Client: My target is the ethanolamine utilization protein EutQ from Alphaproteobacteria, where a loop presents a phenylalanine to my 91-residue minibinder.

Target: MTKTTPARVVPFDQLDFAPRFDYGHMAKVTEVIGGGDGSLLGTGFGRFENAEIPWTVKYDEVLLVLEGEVTVRTAEGDLTAAPRDCIWLPNGTELTYIAESALVFYAIQPTNWAEE

Starting binder: RTVREQIRDLFLRIRERMRDGRVPAAAKAAVEIAELAAAHGVPVEELRRMAREYLGAERLSNAVAQLRQKARRDKNPVYREGLEFLERLEQ

In silico complex, binder last:
């Protein structure tokens, strides 16, 4: 288990966004705090451009919209969020992320979901 | 399975794990390929060909970018080792 890193500021403009593997044309992501910090909480930013991205959420997630508009399409309908809105996405939610241009902050738990 | 079949299966695992955002698991698979190739003398040019076939140039580039980002923030050596191996395959 990784030892917990000390309290600090993580400056946004020092974060390096990387293209998402299959969806690099539509999404870039960067981690803020995660398992490498010994944290139980995983956090980061996502940037969407002309995105239509299918996903099944494998963690509990709150997604905060910072810029633009994000629609999460589910079998039960569309959930559309504007800046300062939060979207709750429980583990197992099947969805499609839809956005023309948006910046989001996400918080997830557990942080080790990706290790398998 | 032959060594090359094992390596093919590991490249396909990298593809699946990266598709699902499972960067740690993908890094581990990359290190396993490097270890198998070294142990059995598989030339890097053959590994490049297999990477092009089973990942493709764009997916390989995206995997390298994500591993680079991860290695910067997490000191587990699997990320740096996986990154260095996949970077060689981009050449």
């Amino acid at each position: 288990m990784t030892k917990t890193t000390p309290a600090r500021v993580v400056p946004f403009d020092q974060l390096d966004f990387a293209p998402r593997f299959d969806y690099g044309h539509m999404a870039k992501v960067t981690e803020v705090i995660g398992g490498g910090d010994g944290s139980l909480l995983g956090t980061g930013f996502g940037r969407f451009e002309n995105a239509e991205i299918p996903w099944t959420v494998k963690y509990d997630e709150v997604l905060l919209v910072l810029e633009g508009e994000v629609t999460v399409r589910t079998a039960e309908g569309d959930l559309t969020a504007a800046p300062r809105d939060c979207i709750w996405l429980p583990n197992g939610t099947e969805l499609t992320y839809i956005a023309e241009s948006a910046l989001v902050f996400y918080a997830i738990q557990p942080t080790n979901w990706a290790e398998e | 399975r032959t060594v090359r079949e094992q390596i093919r299966d590991l490249f396909l695992r990298i593809r699946e794990r990266m598709r699902d955002g499972r960067v740690p698991a993908a890094a581990k698979a990359a290190v396993e390929i490097a270890e198998l190739a070294a142990a059995h003398g598989v030339p890097v040019e053959e590994l490049r060909r297999m990477a092009r076939e089973y990942l493709g140039a764009e997916r390989l580039s995206n995997a390298v970018a994500q591993l680079r980002q991860k290695a910067r923030r997490d000191k587990n050596p699997v990320y740096r080792e996986g990154l260095e191996f996949l970077e060689r395959l981009e050449q």

Consultant: That is target F21, lying between the binder's helices 1 and 4. The complexes are models, and every binding outcome is a prediction drawn from them, not a measurement.

Client: Is M18→Y/R19→K/P24→Y an improvement on the starting binder?

Consultant: No, it's a predicted step backward. In helix 1, M18 rests against target F21 and R19 forms a salt bridge with target D22; their replacements only graze these partners. Y24 keeps target E115 but loses A114. Helix 4 also gives up some F21 contact, suggesting the ring's surroundings are disturbed.

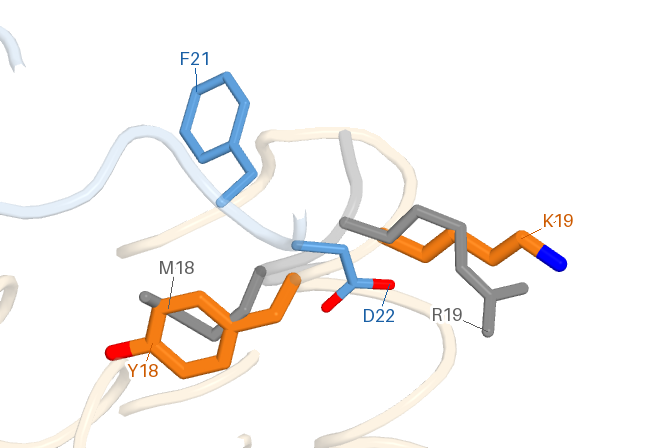
Binder R19→K and M18→Y beside target F21 and D22, with old side chains gray, new ones orange and target residues blue. These views use one predicted model apiece and draw its polar contacts as dashes; a bond that most other predictions lack is treated as absent in the text.

Client: How would R59→A/Q66→L change engagement?

Consultant: It weakens predicted engagement, and the mutant has no reliable placement. In helix 4, R59 contacts target F21 and D22, while Q66 hydrogen-bonds to F21's backbone. Alanine has little reach and leucine's side chain cannot hydrogen-bond, so either could contribute.

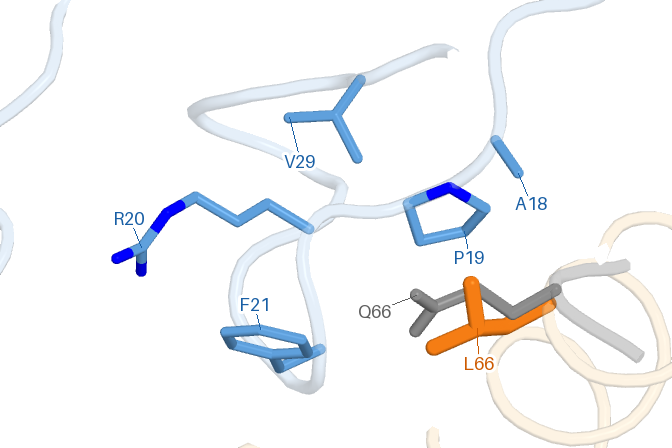
Binder Q66→L with target A18, P19, R20, F21 and V29.

Client: Rank D20→Q/K70→R against the current lead.

Consultant: The lead, still the starting design, is predicted to bind far more strongly. Binder D20 only skims target W55, K58 and W113, while K70 pairs with target E31. Arginine keeps that positive charge, but the mutant's position is too uncertain to explain the drop.

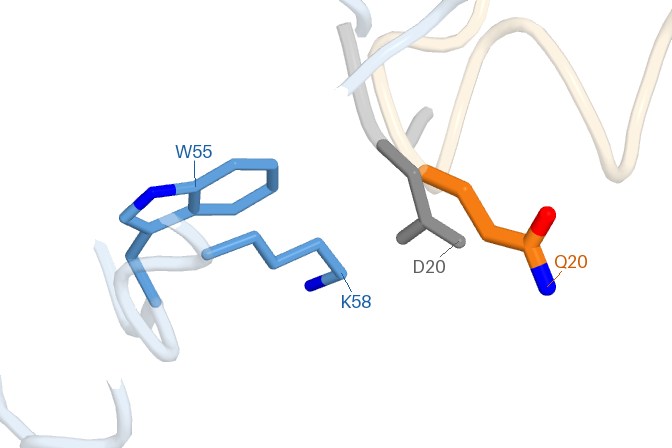
Binder D20→Q near target W55 and K58.

Client: How does R22→K/L55→M/Q69→K look?

Consultant: Very poor; modelled binding deteriorates sharply, with no dependable pose. Binder loop residue R22 meets target W113 and A114, and L55 just brushes target F21. Q69 hydrogen-bonds to the backbone of target D16 and V29. Its amide both donates and accepts hydrogen bonds, whereas lysine only donates, which may be part of the cost.

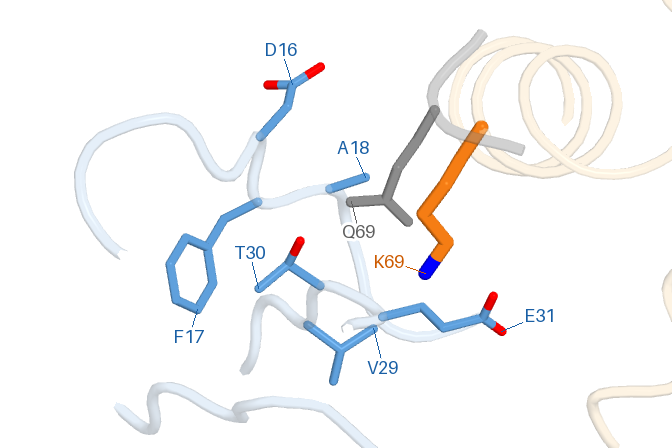
Binder Q69→K with target D16, F17, A18, V29, T30 and E31.

Client: Is M18→V/R19→Y/R22→V an improvement?

Consultant: No, it's a large predicted step backward, again without a trustworthy placement. The valines probably fall short of target F21 and W113, and tyrosine cannot form a salt bridge with target D22. Their separate effects are unknown.

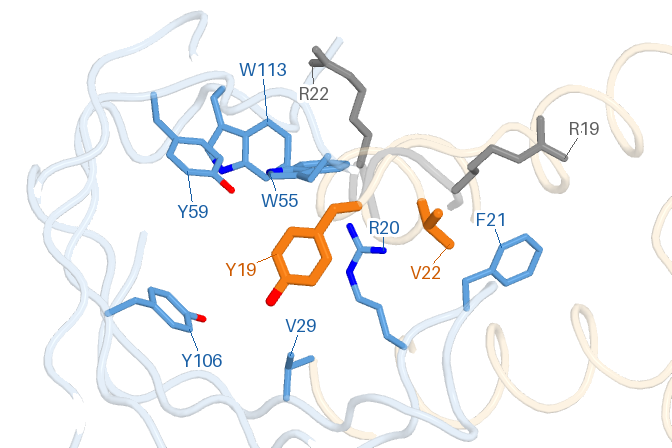
Binder R19→Y and R22→V, laid onto the earlier design's pose, near target R20, F21, W55 and W113.

Client: What would R15→Q/Q66→E do to engagement?

Consultant: It greatly strengthens predicted engagement, and this becomes the current lead. Q15 still lies against target F21. E66 keeps the hydrogen bond to F21's backbone, adds contact with target P19 and forms a salt bridge with target R20. Binder M18's backbone now bonds to R20 too. The charge pairing is a plausible cause, though Q15 may share the credit.

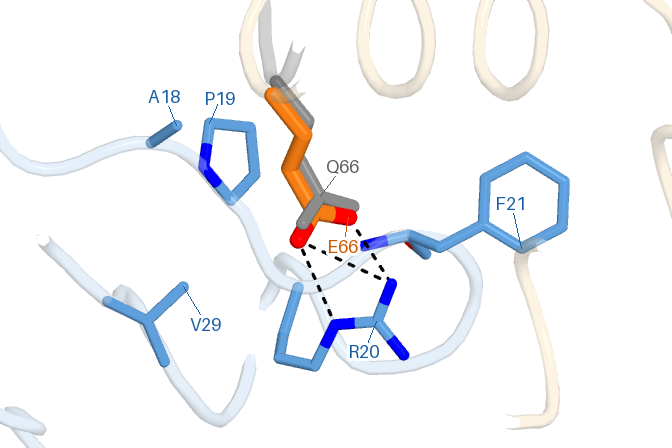
Binder Q66→E with target A18, P19, R20, F21 and V29.

Client: Which binds more strongly, A63→L/D74→N or that lead?

Consultant: The lead, by prediction. Binder A63 sits against target F21, and loop residue D74 against target G36; neither replacement holds a contact. Binder Q15 and R19 also leave F21. Leucine may be too bulky so close to the ring.

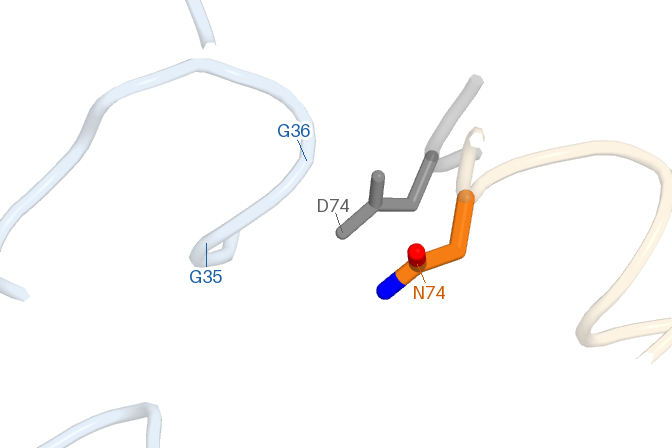
Binder D74→N beside target G35 and G36.

Client: How does R59→N/E81→K look?

Consultant: Unremarkable, with predicted binding about unchanged, so the lead stays. N59 keeps contact with target F21 but loses the salt bridge to target D22, which therefore seems dispensable. Position 81, in helix 5, makes no lasting target contact with either charge.

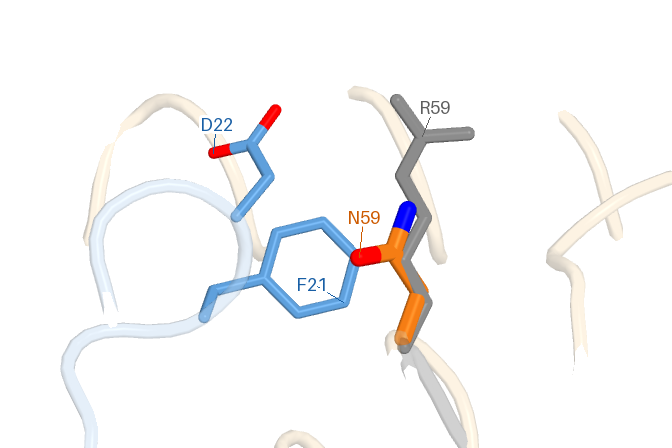
Binder R59→N with target F21 and D22.

Client: Does Q15→M/K28→H improve on the lead?

Consultant: No, it's predicted to be on par, and isn't kept. Methionine meets target F21 as glutamine does. H28, in helix 2, loses lysine's hydrogen bond to target E115's backbone, and binder E66 loses its bond to F21, at no evident net cost.

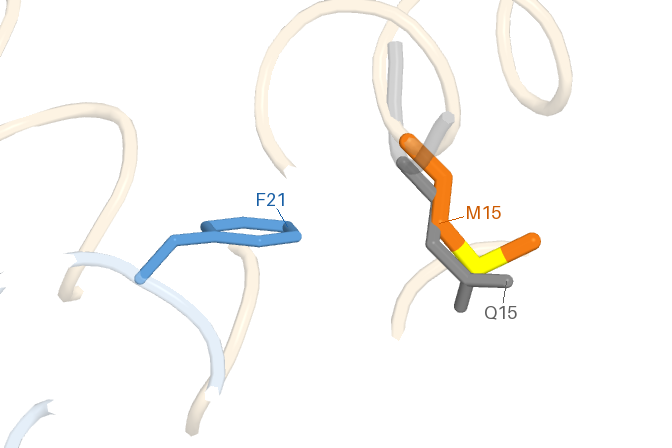
Binder Q15→M beside target F21.

Client: How would E66→M/K70→H affect engagement?

Consultant: It severely weakens modelled engagement. M66 touches target A18 instead of P19, R20 and F21, and H70 gives up the pairing with target E31. Losing these salt bridges along helix 4 is the likely cause, though I can't apportion it.

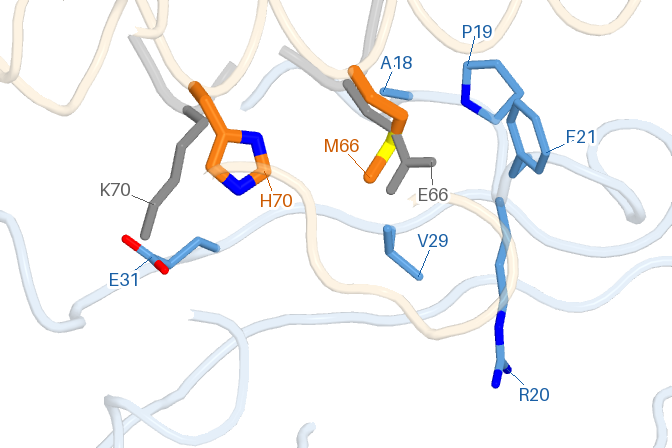
Binder E66→M and K70→H with target A18, P19, R20, F21, V29 and E31.

Client: Rank D20→K/R73→T against the lead.

Consultant: They look equivalent in prediction, so the lead stands. Binder position 20 loses its contact with target K58. R73 bonds to target V32's backbone and pairs with D37, but sits near the like-charged target R8. Threonine trades all that for a hydrogen bond to target E31, so gains and losses may cancel.

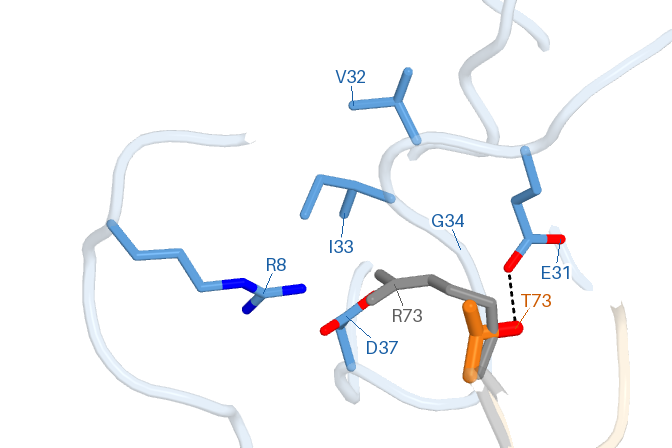
Binder R73→T with target R8, E31, V32 and D37.

Client: How does Q15→T/M18→H/A25→V look?

Consultant: Very poor; predicted binding falls steeply and the pose is unresolved. Binder Q15 and M18 both lean on target F21, while A25 only skirts target A114 to E116. Short threonine and polar histidine may cover the ring less well.

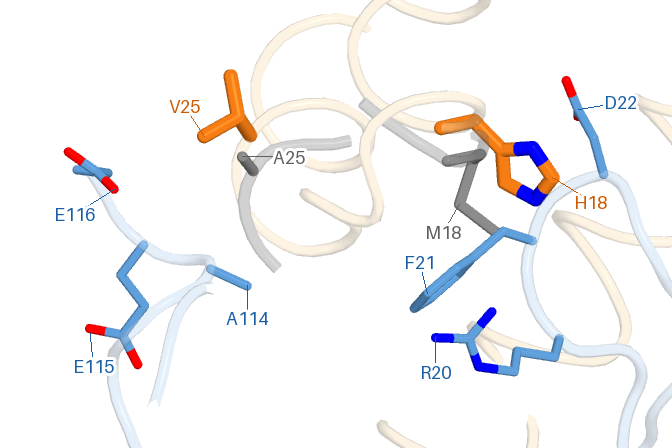
Binder M18→H and A25→V with target R20, F21, D22, A114, E115 and E116.

Client: Is R19→F/R59→F an improvement?

Consultant: No, it's a large computed step backward. Both phenylalanines touch target F21, but neither offers target D22 a polar partner as the arginines do. Binder Q15 loses F21 and N62 loses target P19, hinting that the added rings displace their neighbors.

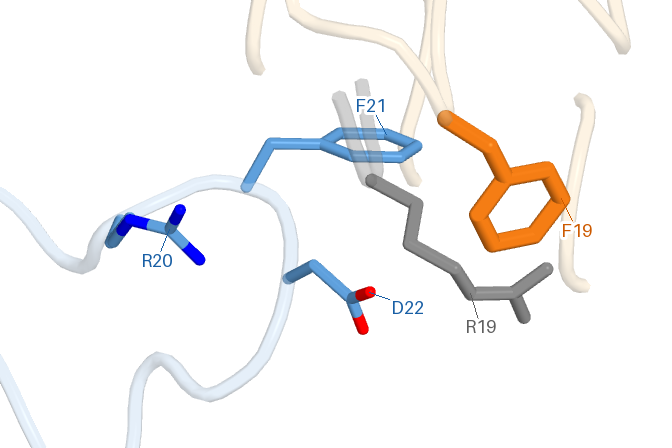
Binder R19→F with target R20, F21 and D22.

Client: How would A25→V/F85→L change engagement?

Consultant: It strengthens predicted engagement, making this the current lead. Like alanine, V25 only grazes target A114 to E116, and position 85 in helix 5 has no stable target contact either way. Binder R22 leaves target W113 and nears the like-charged K58. These contacts don't explain the gain.

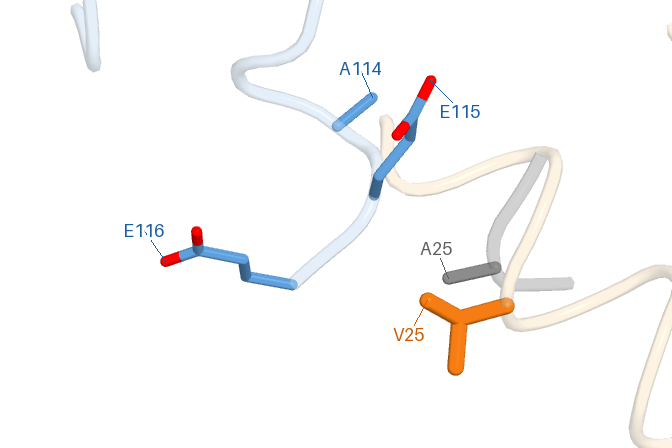
Binder A25→V near target A114, E115 and E116.

Client: Which is stronger, R19→H/R22→D/P24→W or the new lead?

Consultant: The lead, by a wide predicted margin. H19 replaces the salt bridge to target D22 with a hydrogen bond and adds contact with target R20 and Y23. But binder D22 loses arginine's contacts with target K58 and E116, W24 loses target A114, and binder E66 no longer rests against R20. Those losses may outweigh anything histidine offers.

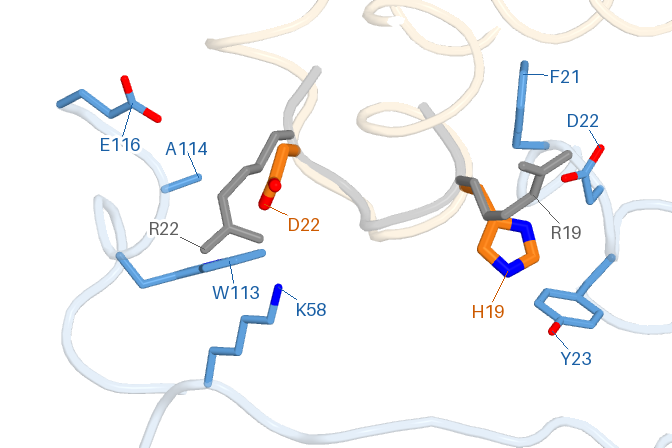
Binder R19→H and R22→D with target F21, D22, Y23, K58, W113, A114 and E116.

Client: How does Q15→Y/R19→H/R59→L look?

Consultant: Promising: predicted binding improves, and this becomes the current lead. Y15 lies against target F21, and L59 contacts F21 and D22 without arginine's salt bridge. H19 again spans target R20 to Y23 and hydrogen-bonds to D22, now with binder R22 and P24 intact. Together they plausibly fit the loop more snugly, though none is tested alone.

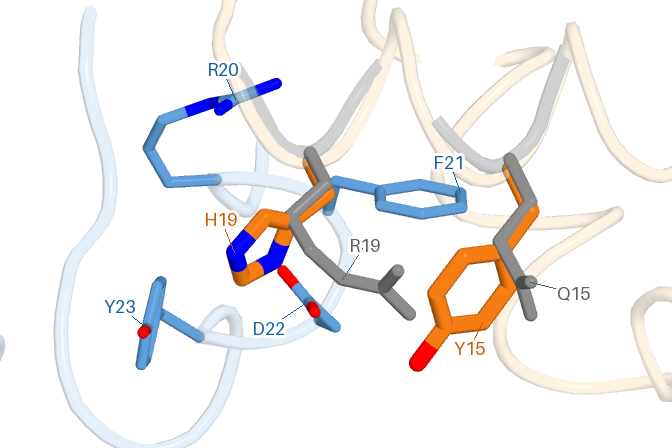
Binder R19→H and Q15→Y with target R20, F21, D22 and Y23.

Client: Is L55→V/L59→F an improvement?

Consultant: No, it's a large predicted step backward. Position 55, in helix 3, has no persistent target contact either way. F59 keeps target F21 but loses D22, while binder E58 loses target H25 and N62 loses target P19. As in the earlier F59 mutant, the ring may nudge helix 4 out of place.

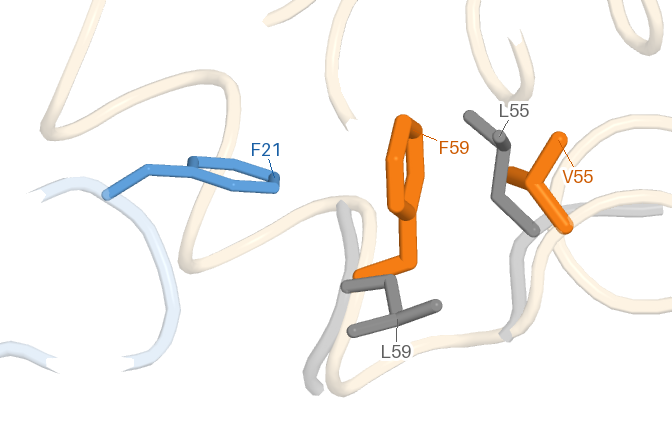
Binder L59→F and L55→V near target F21, with the old binder laid onto the new pose.

Client: Which design is best overall?

Consultant: The one carrying R15→Y/R19→H/A25→V/R59→L/Q66→E/F85→L. It is predicted to bind far better than the start, with a confidently modelled interface.

Final binder: RTVREQIRDLFLRIYERMHDGRVPVAAKAAVEIAELAAAHGVPVEELRRMAREYLGAELLSNAVAELRQKARRDKNPVYREGLELLERLEQ

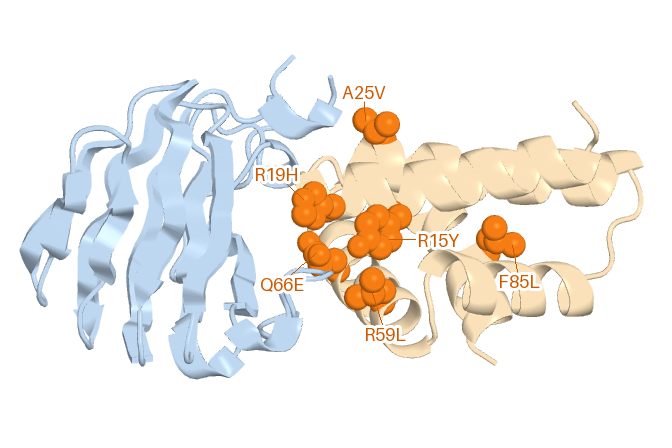
The final complex, target pale blue and binder pale orange, with side chains that differ from the start as orange spheres.

Client: So what does EutQ want from a binder?

Consultant: The predictions favor enclosing target F21 with binder Y15, M18, H19, L59, N62 and A63. Position 15 accepts several longer side chains, 63 seems best small, and 19 suits a polar partner for target D22.

Along helix 4, they favor complementary charges: binder E66 for target R20, K70 for target E31 and R72 for target D16. Binder Q69 supplies an amide for the target's backbone, and E58 hydrogen-bonds to target H25. Binder R22 and P24 cover the region around target A114.

They disfavor phenylalanine at 59, nonpolar side chains at 66, and replacing binder M18, R22, P24 or K70. Every mutant combines substitutions, so each of these preferences is an inference.